# Redesigning a minibinder against a DUF1579 protein

Our target is a DUF1579 domain-containing protein from a Hyphomicrobiales bacterium.

Target sequence: MTIAGLALTLALWPSAYGGAHAQGSAPFQKLAGQWSGNGTIDLSNGAHEPIRCRAAYDVLEQQNSLQLNIRCAGASYNFDLRASAKHAAGAISGSWSESTRDVAGTISGKADGDRFAVLAKGPSFSANLTLTTRGDRQSVVIQSQEAQTAVKRASISLQRAN

Starting binder sequence: MIIKVLINLAFGVGASPDATAEEIVRKVRKLFEELRRNSDELSDEQWEELEDLVRDMEREAAGADSDEEAKEIIIEYRDKLIEVLLDAMR

The two are predicted to dock like this:
């Protein structure tokens, strides 16, 4: 019932006046630059196929946004993935496209510290993507949500390129 | 070659919202012909099964009442084609 109680209440809400805070963090910032590495595609019949990947991330801090290009190659196939993502209050949203197959879709998910957990949707499939970055190393796991799928999972280990 | 075709069937068929069912059917036929030209990994019986599935897909999609119904038919045949190709890898 004193002035001190009112001052504490007002001090506890400076972030409410600014709306939803980015926590002073730009969760995309750690991704910026070039990465390379390898991985495995797991097929639904139990086969494991090696791939080599490069990733490029362009971080636009003023817009809380990320543009990325991930290119991977297997023995007789490749992927050329592009995506645009925005972050607001821990939520991730955006779109993706893959040019070698002319497919596109949406992404939605969450950023939490060094981890992104994202659902990628296309017209006829969906997959969970988990991206974890620790210093100069990055782990990307893409898990199909589809019961009837040729590709169950992709697991990629990346290291920052110098 | 089988894996390239599997991936293209799984992720490339029916993915473009602007493609017509006829365009998607032609894409599936092209994938099958590419597989046939570039692979000798399948038995004659497996080749016949794949050809029958593609022909059935072409016929049923052409007879569909709408583009949307045709696309649903194509997806069902895509899944059957994937099953044959996965089995061929065993």
């Amino acid at each position: 019932m004193t002035i001190a109680g009112l001052a504490l209440t007002l001090a506890l809400w400076p972030s409410a006046y600014g709306g939803a805070h980015a926590q002073g963090s730009a969760p995309f910032q750690k991704l910026a630059g070039q990465w390379s590495g390898n991985g495995t595609i797991d097929l639904s019949n139990g086969a494991h196929e090696p791939i080599r990947c490069r990733a490029a991330y362009d971080v636009l801090e003023q817009q809380n946004s990320l543009q990325l290009n991930i290119r991977c190659a297997g023995a007789s196939y490749n992927f050329d993935l592009r995506a645009s993502a925005k972050h607001a209050a821990g939520a991730i949203s955006g779109s993706w496209s893959e040019s070698t197959r002319d497919v596109a879709g949406t992404i939605s998910g969450k950023a939490d510290g060094d981890r992104f957990a994202v659902l990628a949707k296309g017209p006829s499939f969906s997959a969970n993507l988990t991206l974890t970055t620790r210093g100069d190393r990055q782990s990307v796991v893409i898990q199909s949500q589809e019961a009837q799928t040729a590709v169950k999972r992709a697991s990629i280990s990346l290291q920052r390129a110098n | 070659m089988i894996i390239k075709v599997l991936i293209n069937l799984a992720f490339g068929v029916g993915a473009s919202p602007d493609a017509t069912a006829e365009e998607i059917v032609r894409k599936v036929r092209k994938l099958f012909e590419e597989l046939r030209r570039n692979s000798d990994e399948l038995s004659d019986e497996q080749w016949e099964e794949l050809e029958d599935l593609v022909r059935d897909m072409e016929r049923e999609a052409a007879g569909a009442d709408s583009d949307e119904e045709a696309k649903e038919i194509i997806i069902e045949y895509r899944d059957k084609l994937i099953e044959v190709l996965l089995d061929a890898m065993r």

Every structure and binding outcome we discuss is a computational prediction, not a measurement.

## Design 1: F11->S

We begin in the binder's first helix, where F11 rests against target F125 and V151, and swap it for serine. Predicted binding is far weaker than for the starting sequence, our baseline. No reliable pose emerges, probably because a small polar side chain cannot cover this hydrophobic patch.

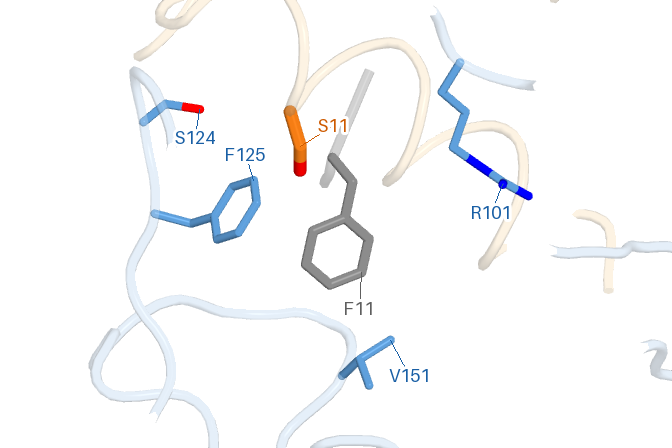
F11->S overlaid on the baseline pose near target R101, S124, F125 and V151, with the old side chain gray, the new one orange and target residues blue. Here and below, any dashes link polar atoms that lie close in one sampled model; the text counts only contacts that most of the models share.

## Design 2: N8->K

One turn away, binder N8 hydrogen-bonds to target R101 and lies against it. What happens with lysine? The design badly underperforms in silico and has no trustworthy bound structure. Repulsion between lysine and arginine, both positive, is the likely cause.

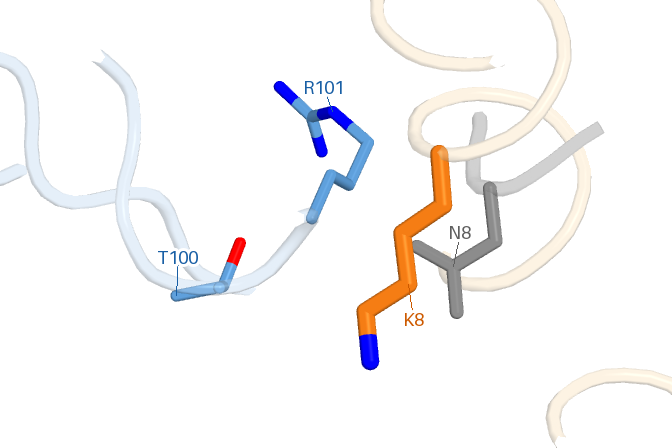
N8->K beside target T100 and R101.

## Design 3: K4->R + M89->D

Now take two mutations. Binder K4, which touches target Y77, becomes arginine, and M89, which reaches target L43 from helix 4, becomes aspartate. The pair is predicted to impair binding severely, and the pose is uncertain. A charge beside leucine may be costly, but we cannot separate the two effects.

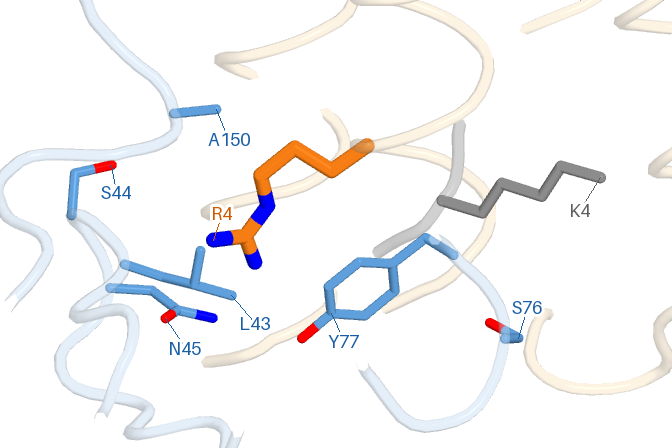
K4->R overlaid on the baseline pose, with target residues including L43, S76 and Y77.

## Design 4: I3->L + L86->S

Leucine replaces binder I3, which meets target L43, E49 and Y77. Serine replaces binder L86, which leans on target N45 and hydrogen-bonds to it through the backbone. The result is far inferior by the score. We get no dependable pose, though a reshaped position 3 and a shortened position 86 could each loosen the packing.

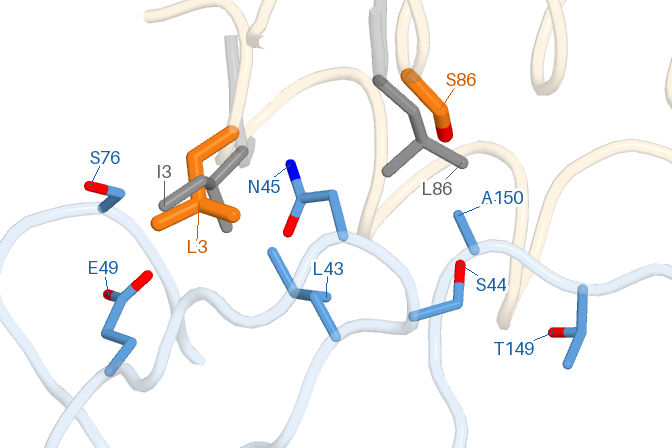
I3->L + L86->S near target L43, S44, N45 and E49.

## Design 5: R78->N

In helix 4, binder R78 hydrogen-bonds to target S124, and here it becomes asparagine. This is predicted to diminish binding sharply, so our baseline is still the starting sequence. The binder cannot be placed with confidence; perhaps asparagine is too short to reach that loop.

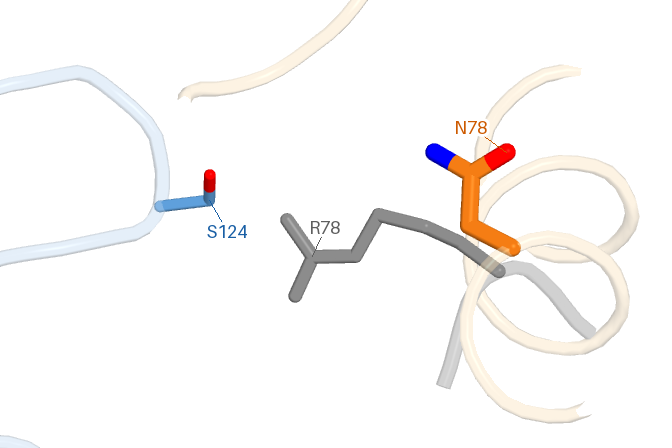
R78->N with target S124.

## Design 6: A15->G

Binder A15 sits in a loop against target V103 and P123. Glycine removes its methyl group. Predicted binding is stronger, and this becomes the baseline. G15 only grazes target D102, V103, A104 and P123, so contacts hardly explain the gain. Extra backbone freedom may let the loop settle more comfortably.

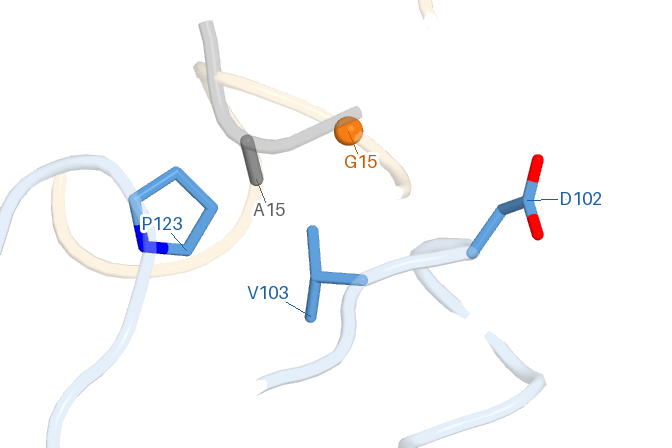
A15->G near target D102, V103 and P123.

## Design 7: F11->I + M89->T

Binder F11, on target F125 and V151, now becomes isoleucine, while M89, on target L43, becomes threonine. The design outperforms the baseline in silico, and we carry both forward.

I11 nestles against target F79, R101 and F125, T89 hydrogen-bonds to target N45, and binder L86 picks up target S44. Isoleucine plausibly preserves the hydrophobic cover that serine cannot, although either mutation could supply the gain.

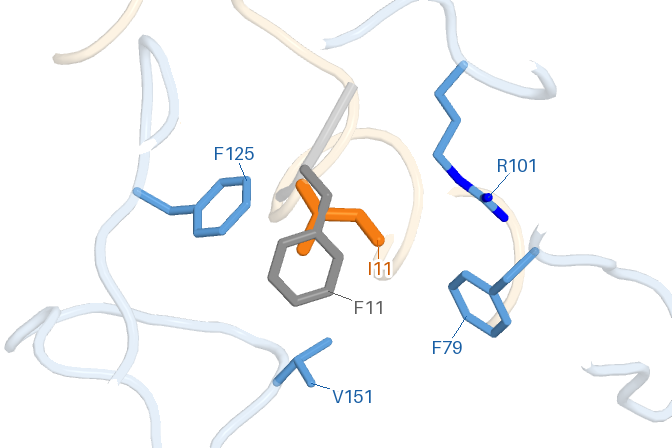
F11->I among target F79, R101, F125 and V151.

## Design 8: I3->M

Next, methionine replaces binder I3 at its contact with target L43, E49 and Y77. Predicted binding is much weaker. Of those partners, M3 keeps only L43. Binder I7 also loses target F79, and binder I82 loses target A150, suggesting that a flexible chain here braces the wider interface poorly.

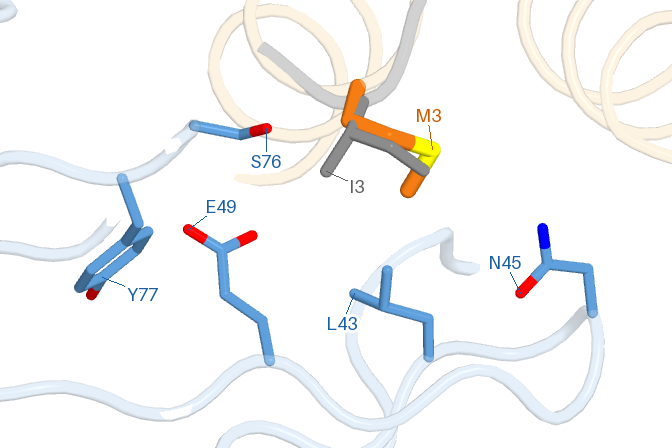
I3->M near target L43, E49 and Y77.

## Design 9: I7->M + L86->I

Binder I7, against target Y77 and F79, becomes methionine, and L86, against target S44 and N45, becomes isoleucine. Together they are predicted to impair binding greatly.

M7 trades target F79 for V151, I86 shifts to target A150, and binder I3 loses target E49. Both replacements are hydrophobic, so shape probably matters at one or both sites.

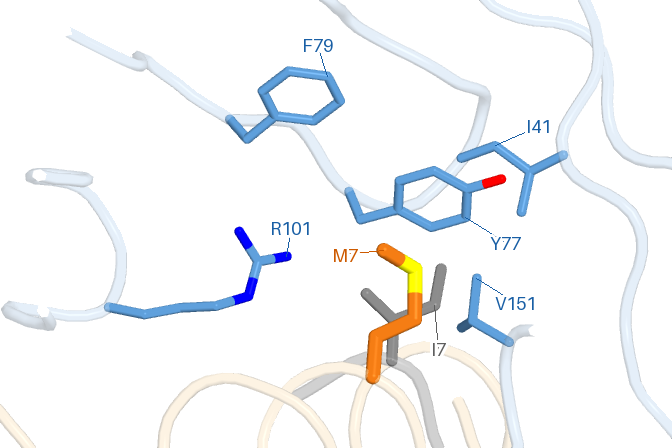
I7->M with target I41, Y77, F79, R101 and V151.

## Design 10: L86->Y

What about changing only binder L86, on target S44 and N45, to tyrosine? By the score, this design is far inferior to the baseline. No convincing complex forms, possibly because the ring is too bulky for the space beside that loop.

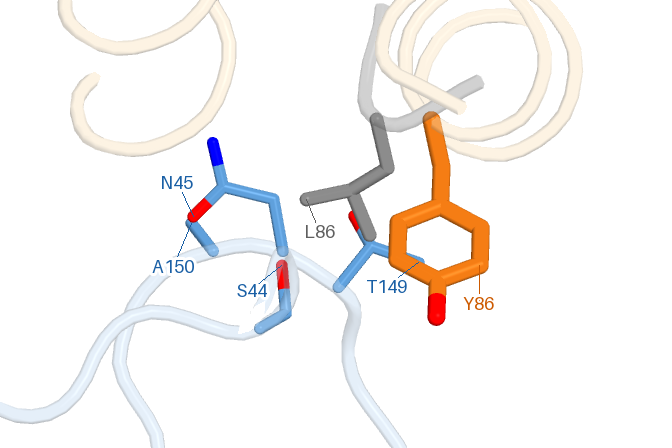
L86->Y near target S44, N45, T149 and A150.

## Design 11: I7->Y

Tyrosine now replaces binder I7, the neighbor of target Y77 and F79. The design underperforms in silico by a wide margin.

Yet Y7 touches target I41, L43, E49, S76, Y77 and V151 and hydrogen-bonds to E49, while binder I11 gains target Y77. Notice the losses: position 7 leaves target F79, and binder I3 leaves target E49. Both also occur in design 9, hinting that isoleucine's particular fit matters more than added contacts.

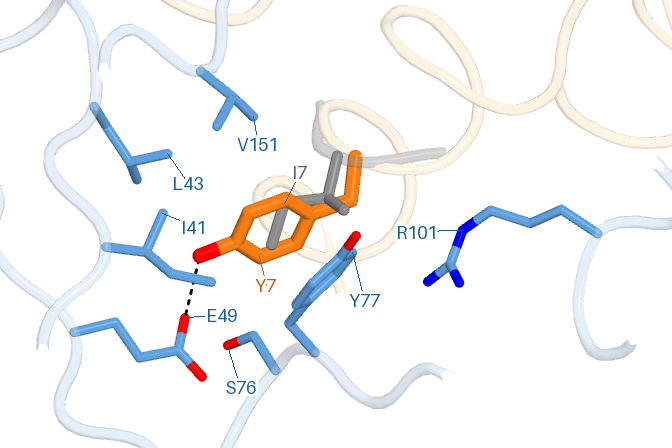
I7->Y among target I41, L43, E49, S76, Y77 and V151.

## Design 12: N8->D + I75->Y

Binder N8, hydrogen-bonded to target R101, becomes aspartate. In helix 4, I75, which just brushes target S124, becomes tyrosine. The pair is predicted to boost binding and joins the baseline.

D8 forms a salt bridge with target R101, and Y75 lies against target S124, although binder V13 loses its backbone hydrogen bond to that serine. Charge pairing would explain both this result and the lysine in design 2, but Y75 may contribute too.

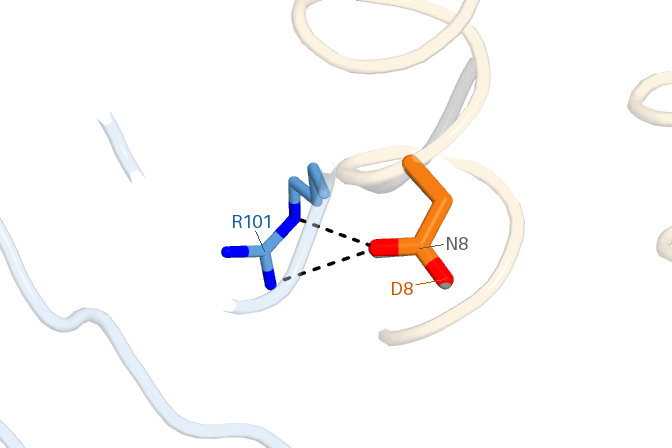
N8->D with target R101.

## Design 13: I3->F + R55->D + T89->M

Binder I3, now on target L43 and E49, becomes phenylalanine. R55 in helix 3, without a lasting target contact, becomes aspartate. T89, hydrogen-bonded to target N45, returns to methionine. The combination is predicted to improve binding, and all three enter the baseline.

F3 spreads across target I41, L43, A47, H48, E49 and Y77, M89 regains target L43, and D55 stays unengaged. Binder L86 gives up target S44 and gains a backbone hydrogen bond to target N45. A broad, rigid ring may suit this largely strand surface better than leucine or methionine, though no design isolates it.

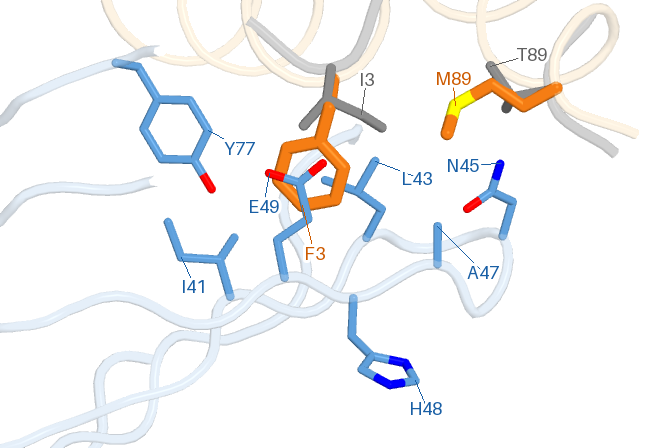
I3->F + T89->M with target I41, L43, N45, A47, H48, E49 and Y77.

## Design 14: A10->L + I11->P + E83->Y

Leucine replaces binder A10, which skims target S124, F125, A150 and V151. Proline replaces I11, on target R101 and F125, and tyrosine replaces E83, hydrogen-bonded to target Q148. Predicted binding is far weaker.

L10 meets target A150, P11 keeps only target F125, and Y83 both bonds to and rests on target Q148. Binder I7 swaps target Y77 for I41, while binder F3 and P17 lose target A47 and A104, respectively. Proline may distort helix 1, but the other mutations could share the blame.

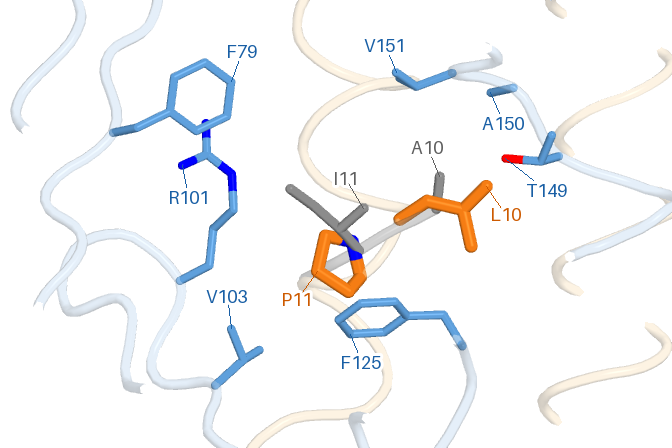
A10->L + I11->P near target F79, R101, F125, A150 and V151.

## Design 15: E72->R + L81->V

In helix 4, binder E72 becomes arginine and L81 becomes valine; neither original consistently touches the target. Predicted binding is essentially unchanged, so the baseline stands. Binder P17 loses target A104, but the new side chains also stay off the interface, which probably explains the neutral result.

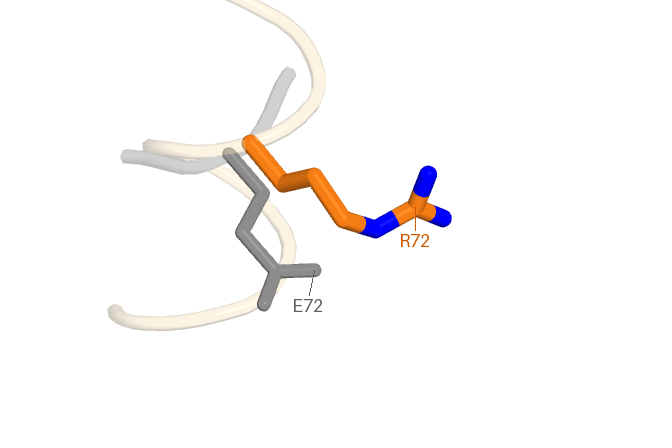
E72->R, with no target residue close enough to draw.

## The resulting binder

Our best is design 13, far superior to the start by the score and with a confidently predicted interface. It carries I3->F + N8->D + F11->I + A15->G + R55->D + I75->Y.

Final binder sequence: MIFKVLIDLAIGVGGSPDATAEEIVRKVRKLFEELRRNSDELSDEQWEELEDLVDDMEREAAGADSDEEAKEIIYEYRDKLIEVLLDAMR

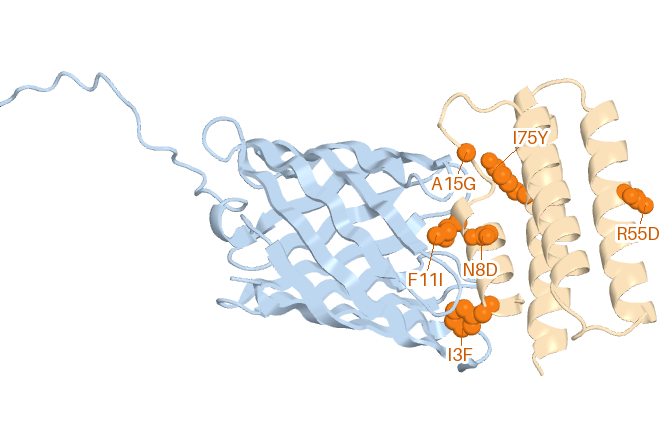
The whole final complex, with the target pale blue, the binder pale orange and side chains that differ from the start as orange spheres.

So what does this target want? The predictions favor a hydrophobic face on binder helix 1: phenylalanine at 3 over the strands around target L43, isoleucine at 7 against target Y77 and F79, and isoleucine at 11 against target F125. Alongside, they favor aspartate at 8 opposite target R101, and glycine at 15, whose backbone hydrogen-bonds to that of target A104 in the final complex. Binder K27 adds hydrogen bonds to the backbone of target R101 and D102.

On helix 4, the favored design keeps R78 and sets Y75 on target S124, I82 on target A150, L86 on target N45 and M89 on target L43, though threonine also appears acceptable at 89.

The predictions argue against methionine at binder position 3, tyrosine at 7 or 86, lysine at 8, serine at 11 and asparagine at 78, and less directly against proline within helix 1. They favor matching local shape and charge over simply adding contacts.